User: The target is a CGNR zinc finger domain-containing protein from Streptomyces.

Target sequence: MHAVRDHAEAVLHALLYGTEPAEPHLRALTEAQPAAPAVRELIWDGTAVTAAIHRSGPLGVRLAARLAEAAADLLTDPAIGRLKRCEADDCVRLFLPAHPRRRWCSAGRCGKRMRGPPLPAP

Starting minibinder: MIEDFEDLTEDDFATLFSRLFGSGHASHAAEEFRRFRRKANDGDAEEVTRKFLRYLLLYFIPLFDDDDFD

This is the structural model for those sequences.
């Protein structure tokens, strides 16, 4: 499996343009996760039961599983229907706007450019 | 406890990024990884890593021509 990223991109692209994501991409994102699942390792620390997250396998496999989990979280976010591309010039970011009319991905970097200059005082 | 991201050099990250995202944006991603590593050292590495991976998905999947896929 070459890239969980390729599958995530195909689904995000479909959602951005309002088309149906192809099922093989969704399946691949699903199937990448069990290759290195998060296991809660329970430990007594002397006073309480605590948990640590453990994943087994090579680094690349663990990262791909984590990336697939992050993609699943993003794609099922209730706000995913508001997915937009940032409207700032030369910005390629996608983002989930908190407000439907928001046109930029971040207030600090892109928001200043999108607000325009203040109107002159009368 | 996802220490494997926090232990990567920028060069090691760029190599890993190329395997996951393609090579076209590796330098830019390495700059963002430096910022991520500082935050992961200061906080909950698992949550910071999850936020960084979400950021990679949104920031490095451009709207137009992505002919840099393998």
């Amino acid at each position: 499996m070459h890239a969980v990223r390729d599958h995530a991109e195909a689904v995000l692209h479909a959602l951005l343009y309002g088309t149906e994501p192809a099922e093989p991409h969704l399946r691949a994102l699903t199937e990448a996760q069990p290759a290195a699942p998060a296991v809660r390792e329970l430990i007594w620390d002397g006073t309480a039961v605590t948990a640590a997250i453990h994943r087994s396998g090579p680094l690349g496999v663990r990262l791909a599983a984590r990336l697939a989990e992050a993609a699943a979280d993003l794609l099922t976010d209730p706000a995913i229907g508001r997915l937009k591309r940032c409207e700032a010039d030369d910005c390629v970011r996608l983002f989930l706007p908190a407000h439907p009319r928001r046109r930029w991905c971040s207030a600090g970097r892109c928001g200043k450019r999108m607000r325009g200059p203040p109107l002159p005082a009368p | 406890m996802i220490e494997d991201f926090e232990d990567l050099t920028e060069d090691d990250f760029a190599t890993l990024f190329s395997r996951l995202f393609g090579s076209g944006h590796a330098s830019h991603a390495a700059e963002e990884f430096r910022r991520f590593r500082r935050k992961a050292n200061d906080g909950d590495a698992e949550e910071v890593t999850r936020k960084f991976l979400r950021y990679l998905l949104l920031y490095f999947i451009p709207l137009f021509d992505d002919d840099d896929f393998d």

Expert: All structures and binding effects here come from a prediction model, so they are presumably reasonable estimates, but none is measured.

User: What happens with L to R at position 53 and I to V at position 61, both in the binder's third helix?

Expert: This variant is predicted to impair binding severely, so the starting design remains the current lead. Binder L53 originally lies against target L63, R66 and L67, and I61 against target E9. The variant cannot be placed reliably. A charge in that largely nonpolar patch is a plausible cause, though the two mutations are not separated.

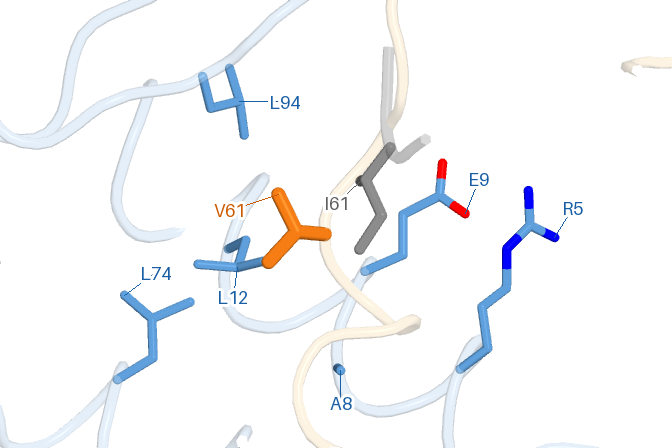
I to V at position 61, overlaid on the earlier pose near target E9 and L12, with the old side chain gray, the new orange and target residues blue. Each close-up shows one of several predicted models, with close polar atoms joined by dashes; the text follows the consensus of the predictions, so the two can differ.

User: What about F to Y at position 5 and D to Y at position 68, both in loops?

Expert: A weaker binder is expected. Binder F5 rests on target L63, where an added hydroxyl may be unwelcome, while D68 has no consistent partner. The new pose is too uncertain to say more.

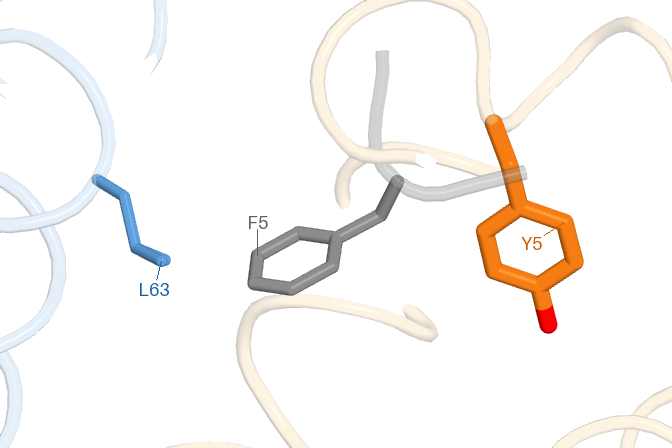
F to Y at position 5, overlaid on the earlier pose beside target L63.

User: And L to I at position 20, in the first helix, with F to R at loop position 64?

Expert: This pair is predicted to improve binding, and the variant becomes the current lead. Binder residue 20 moves from target L63 to R5, adding a backbone hydrogen bond. Residue 64 trades a glancing contact with target R85 for one with E9, whose charge suits arginine. Binder I61 also gains target A8, while Y59 loses its hydrogen bond to target R93. Either mutation could be responsible.

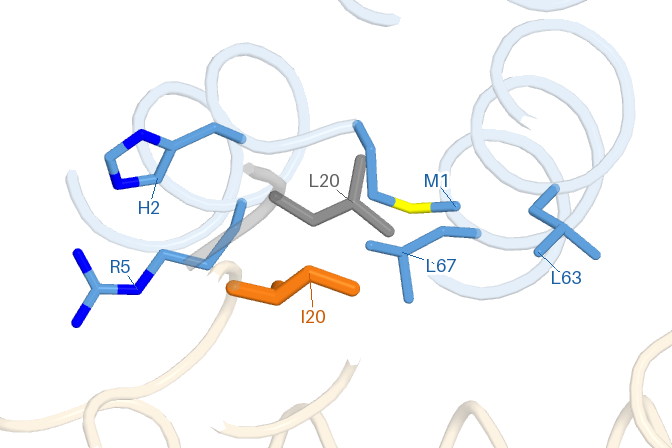
L to I at position 20, with target R5, L63 and L67.

User: How do L to E at position 53 and L to V at position 57 fare?

Expert: They are far inferior by the score, and no dependable pose emerges. In the current lead, these third-helix leucines together cover target R66, L67, A70 and A71. Glutamate probably dislikes burial there, and the shorter valine may leave a gap.

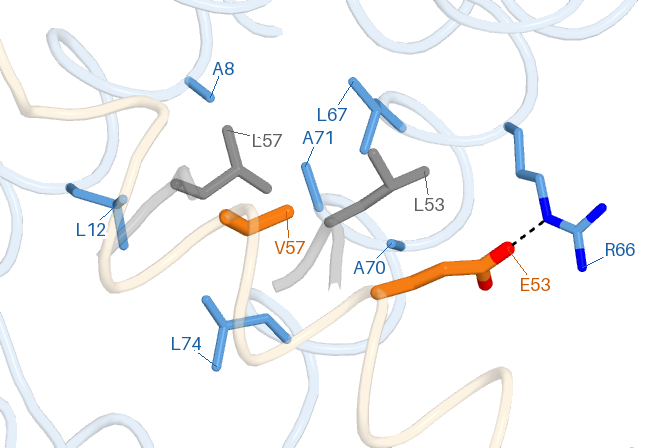
L to E at position 53 and L to V at position 57, with target R66, L67, A70 and A71.

User: What comes of Y to E at position 59, in the third helix, and P to Q at position 62, just beyond it?

Expert: The variant is expected to be a stronger binder and takes over as the current lead. Where binder Y59 leans on target R93, E59 forms salt bridges with both R93 and R109. Binder Q62 reaches target V92 and L94, whereas the proline has no stable contact. These gains, with a new bridge from binder E6 to target R66, may outweigh binder L58 losing its backbone hydrogen bond to target L94.

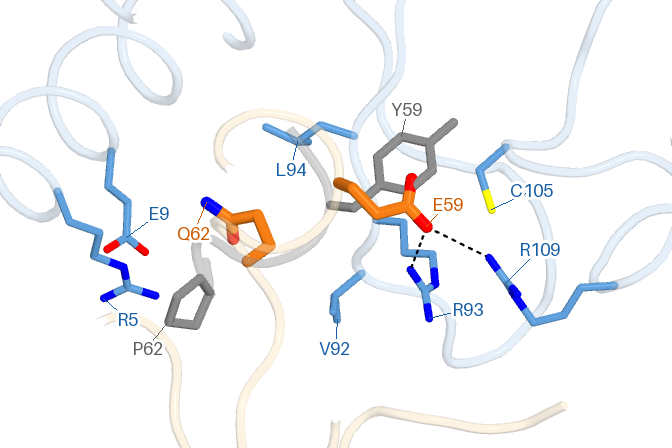
Y to E at position 59 and P to Q at position 62, with target V92, R93, L94 and R109.

User: Suppose the helices take L to I at position 16 and T to D at position 49.

Expert: Binding is predicted to be greatly impaired. Binder residue 16 still meets target L63, and residue 49 turns its contact with target R66 into a salt bridge, while binder E6 loses its own bridge to that arginine. The contacts do not explain so large a drop.

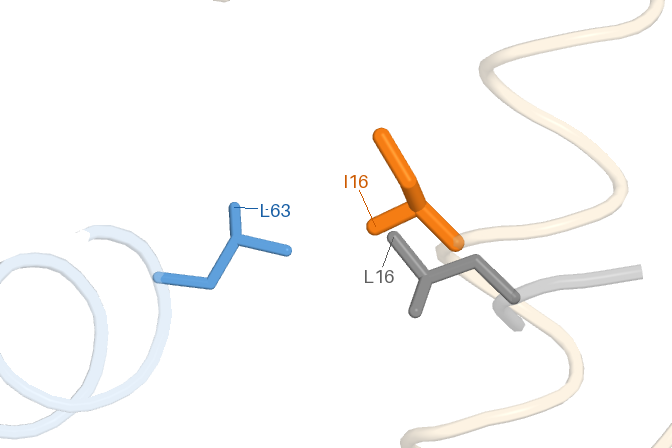
L to I at position 16, beside target L63.

User: What about F to L at position 5, L to E at position 16 and I to R at position 61?

Expert: That combination is inferior by the score. The pose shifts, binder residue 5 leaves target L63, and E16 lies among target M1, L59, G60 and L63, a greasy setting for a carboxylate. Binder R61 forms a salt bridge with target E9 but gives up isoleucine's contacts with target R5, L12 and L94, possibly a poor trade.

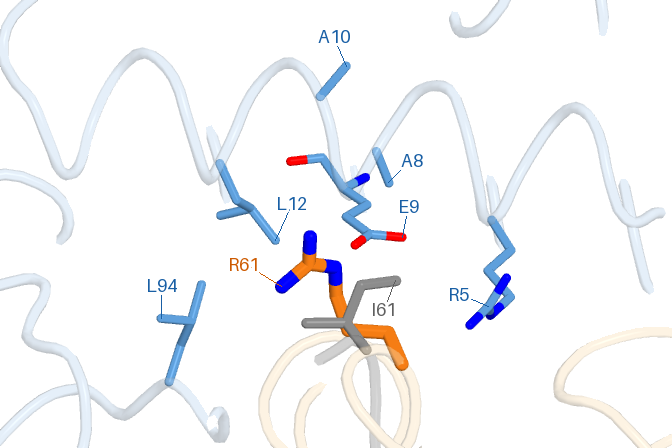
I to R at position 61, with target R5, E9, L12 and L94.

User: And L to Y at position 58, in the third helix, with F to A at position 69, in the tail?

Expert: A much weaker binder is expected. Binder L58 nestles against target L94, F95 and L96, but tyrosine meets L74 instead as the pose shifts. Alanine loses the contact of binder F69 with target R113. Too much bulk at one site and too little at the other may both contribute.

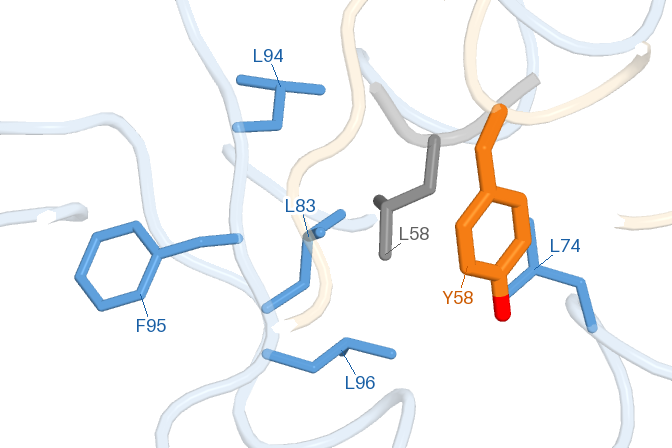
L to Y at position 58, with target L74, L94, F95 and L96.

User: How about F to W at position 60, in the third helix, and D to F at position 67, in the tail?

Expert: These mutations are predicted to impair binding. Either ring at position 60 only grazes target R5, and binder F67 engages target V92 less than the aspartate does. Binder L58 also slips from target F95 and L96 toward L74, so the larger side chains seem to add little useful packing.

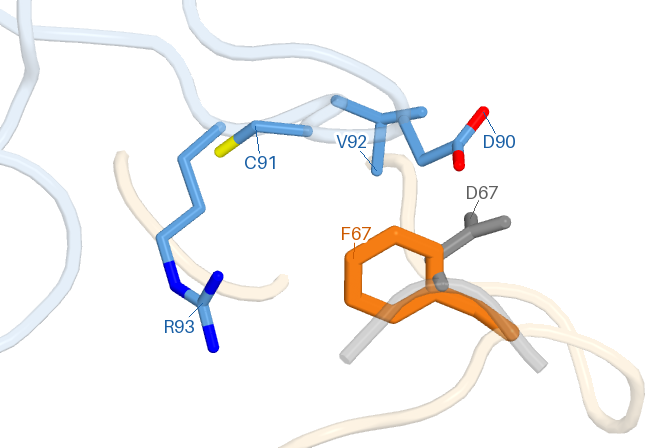
D to F at position 67, with target V92 and R93.

User: What do D to E at position 12 and R to Q at position 19 do in the first helix?

Expert: The variant is about level by the score, so the current lead stays. Neither acid at position 12 holds a target contact. Binder residue 19 goes from brushing target H2 to a backbone hydrogen bond with it, perhaps offset by losses such as the bridge from binder E6 to target R66.

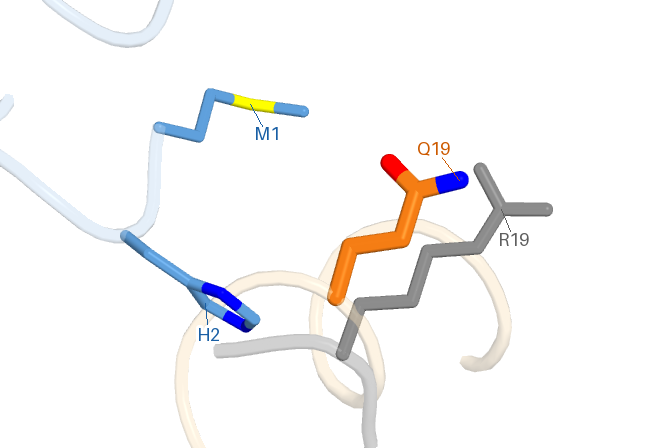
R to Q at position 19, with target M1 and H2.

User: And L to M at position 57 with L to D at loop position 63?

Expert: This is expected to be a weaker binder. Methionine keeps leucine's contacts with target L67, A70 and A71, and binder D63 replaces packing against target R93 with a salt bridge. Neither looks harmful locally, though binder R54 loses its packing with target D77, and binder L58 with target L96.

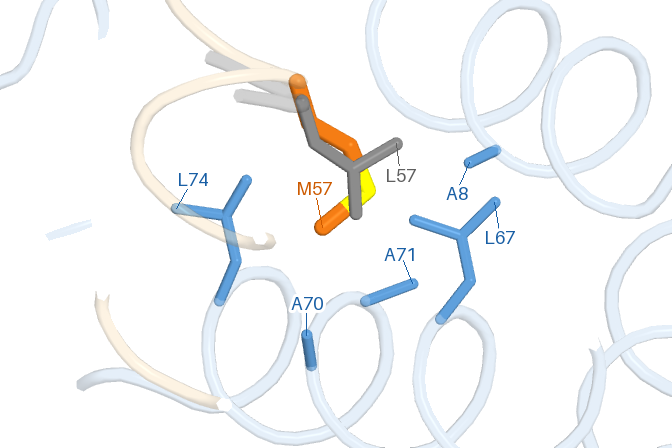
L to M at position 57, with target L67, A70 and A71.

User: What about F to L at position 5 and L to I at position 8, in the opening loop?

Expert: Predicted binding is essentially unchanged, and neither mutation is kept. Binder L5 still covers target L63, and I8 settles against target L59, which the leucine only skims. An aromatic ring therefore seems dispensable at position 5, at least in this pairing.

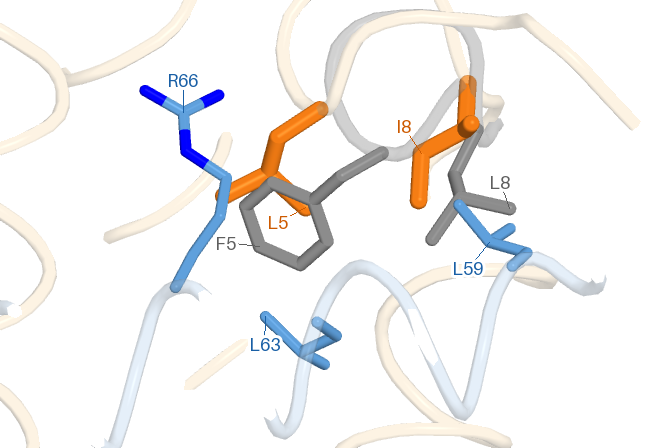
F to L at position 5 and L to I at position 8, with target L59 and L63.

User: How does the binder respond to R to A at position 19 and R to L at position 64?

Expert: It is far inferior by the score. Binder A19 gains a backbone hydrogen bond to target H2. Leucine at position 64 lies against target R5 without arginine's charge repulsion, but forfeits the salt bridge to target E9. That bridge may matter more than the repulsion, although the other mutation could share the blame.

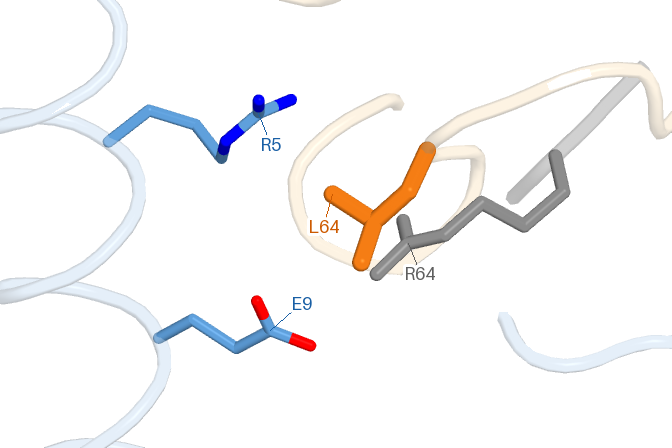
R to L at position 64, with target R5 and E9.

User: And F to W at position 21, in the first helix, with L to W at position 63?

Expert: The pair is predicted to impair binding sharply. Binder W21 keeps target R5 and adds L67, while residue 63 moves from target R93 to V92. Binder L58 loses target F95 and L96, so the bulky rings may disturb nearby packing, but the size of the drop is unexplained.

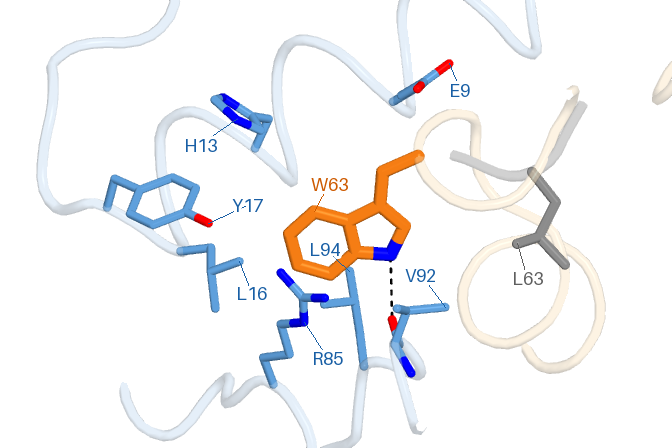
L to W at position 63, with the old binder overlaid on the new pose near target H13, V92 and L94.

User: What happens with L to A at position 16 and E to T at position 59?

Expert: This variant is superior by the score and becomes the current lead. Binder A16 touches target L59 as well as L63, while T59 rests against target R93 without glutamate's salt bridges. The pose shifts, bringing binder E3 to target I53 and binder D4 into a salt bridge with target R55. The smaller side chains may allow a better overall seating.

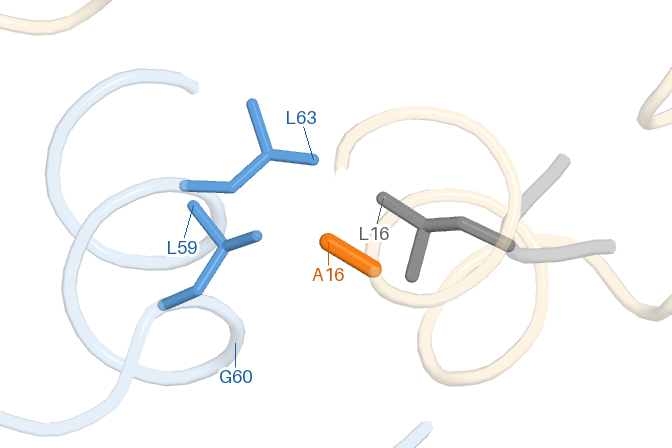
L to A at position 16, with target L59, G60 and L63.

User: In the third helix, what about R to A at position 50, L to F at position 53 and R to N at position 54?

Expert: Binding is expected to stay about the same, so the current lead stands. Binder A50 gives up faint contacts with target D73 and D77, and N54 loses salt bridges to both. Binder F53 covers target L63, R66 and L67, where leucine covers R66 and A70. The ring may compensate, or those bridges may be worth little.

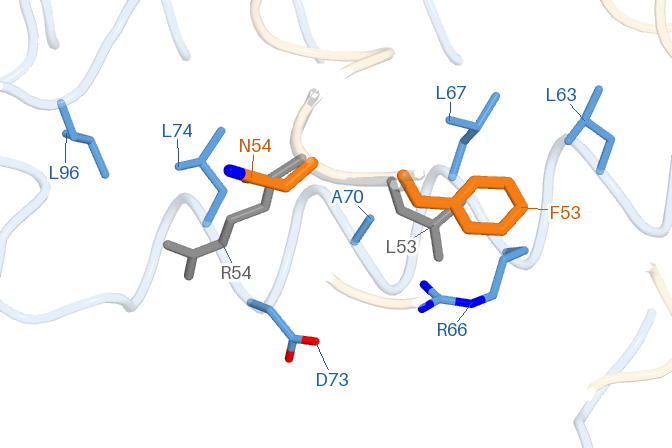
L to F at position 53 and R to N at position 54, with target L63, R66, L67 and D73.

User: And I to L at position 20 with G to Y at loop position 22?

Expert: Together they are predicted to impair binding. Binder residue 20 keeps target L63, A64 and L67. Tyrosine lies against target H2 and R5, which glycine hardly reaches, and hydrogen bonds to R5. The cost may lie farther away, where binder D4 loses its salt bridges to target R55 and R66.

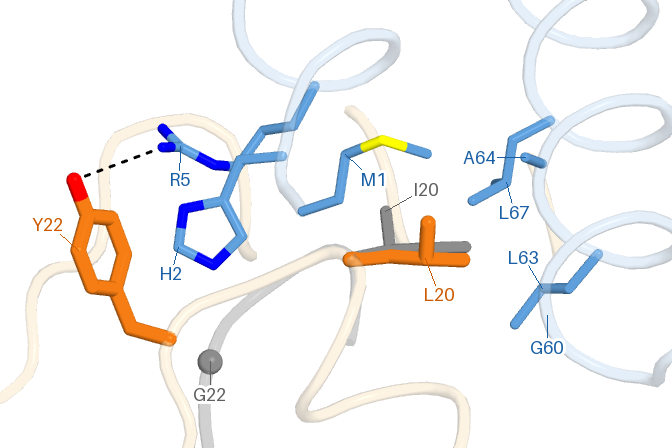
I to L at position 20 and G to Y at position 22, with target H2, R5, L63 and L67.

User: What of D to Q at position 4, L to Y at position 58 and R to Q at position 64?

Expert: A far weaker binder is expected. In a shifted pose, binder Q4 lacks the opening loop's bridges to target R55 and R66. Binder Y58 keeps target L74 but loses its packing and backbone bond with L94. Binder Q64 exchanges the bridge to target E9 for hydrogen bonds to target R93, L94 and R109. Any of these changes could be costly.

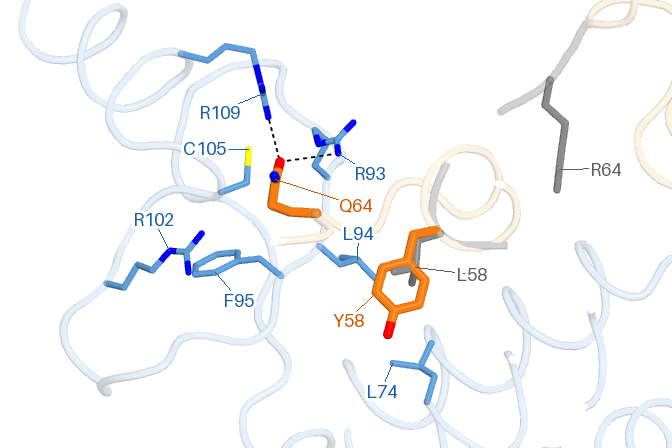
R to Q at position 64 and L to Y at position 58, with the old binder overlaid on the new pose near target L74, R93, L94 and R109.

User: How about L to M at position 8, I to V at position 61 and Q to S at position 62?

Expert: These are predicted to improve binding, and all three join the current lead. Binder M8 stays on target L59, and V61 keeps target E9 and L12 while releasing R5, A8 and L94. Binder S62 retains target V92 and adds hydrogen bonds to E9 and H13, a plausible but unisolated source of the gain. Valine's acceptability here also points to arginine at position 53 as the first variant's problem.

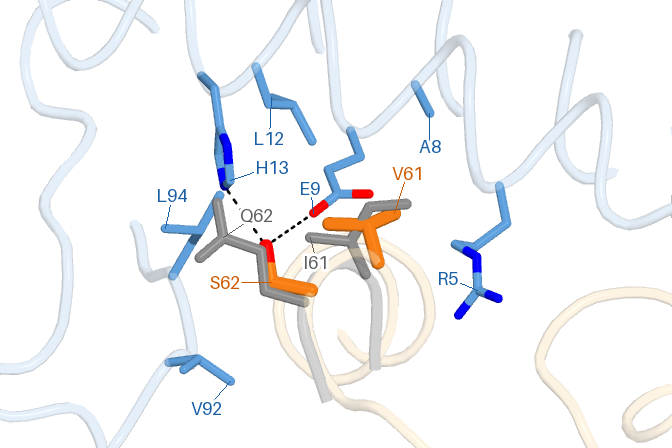
I to V at position 61 and Q to S at position 62, with target E9, L12, H13 and V92.

User: Which design is best overall, and what does this target want?

Expert: The current lead is best, and is expected to be a much stronger binder than the start. It carries M8, A16, I20, T59, V61, S62 and R64.

Final sequence: MIEDFEDMTEDDFATAFSRIFGSGHASHAAEEFRRFRRKANDGDAEEVTRKFLRYLLLTFVSLRDDDDFD

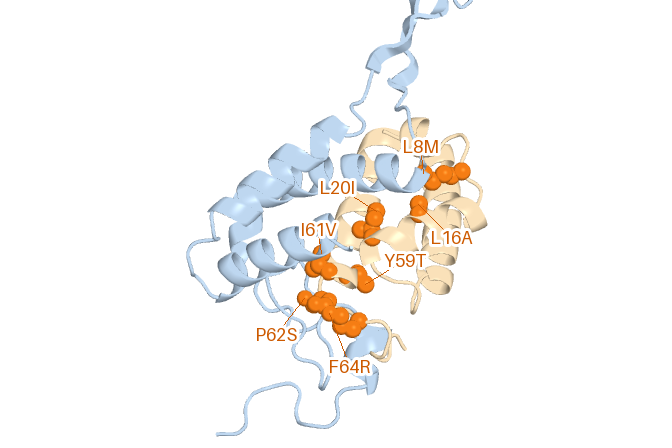
The whole final complex, with the target pale blue, the binder pale orange and side chains that differ from the start as orange spheres.

The predictions favor nonpolar coverage of the target helix running from L59 to L74. Binder F5, M8, A16, I20 and F21 cover one part, and L53 and L57 the other, while binder L58 reaches target L74, L94 and F95 and pairs its backbone with L94. Around this core, they favor an acid at binder position 4 for target R55 and R66, a small hydrogen-bonding residue at 62 for target E9 and H13, and arginine at 64 for target E9. Compact side chains appear sufficient at 16, 59 and 61.

They disfavor charge at binder position 53, tyrosine at 58, replacing R64, and most added aromatic bulk, although phenylalanine at 53 seems tolerated. A new salt bridge is no guarantee, since variants gaining one at 49, 61 or 63 are all predicted to bind more weakly. Because the mutations come in groups, each of these preferences remains an inference.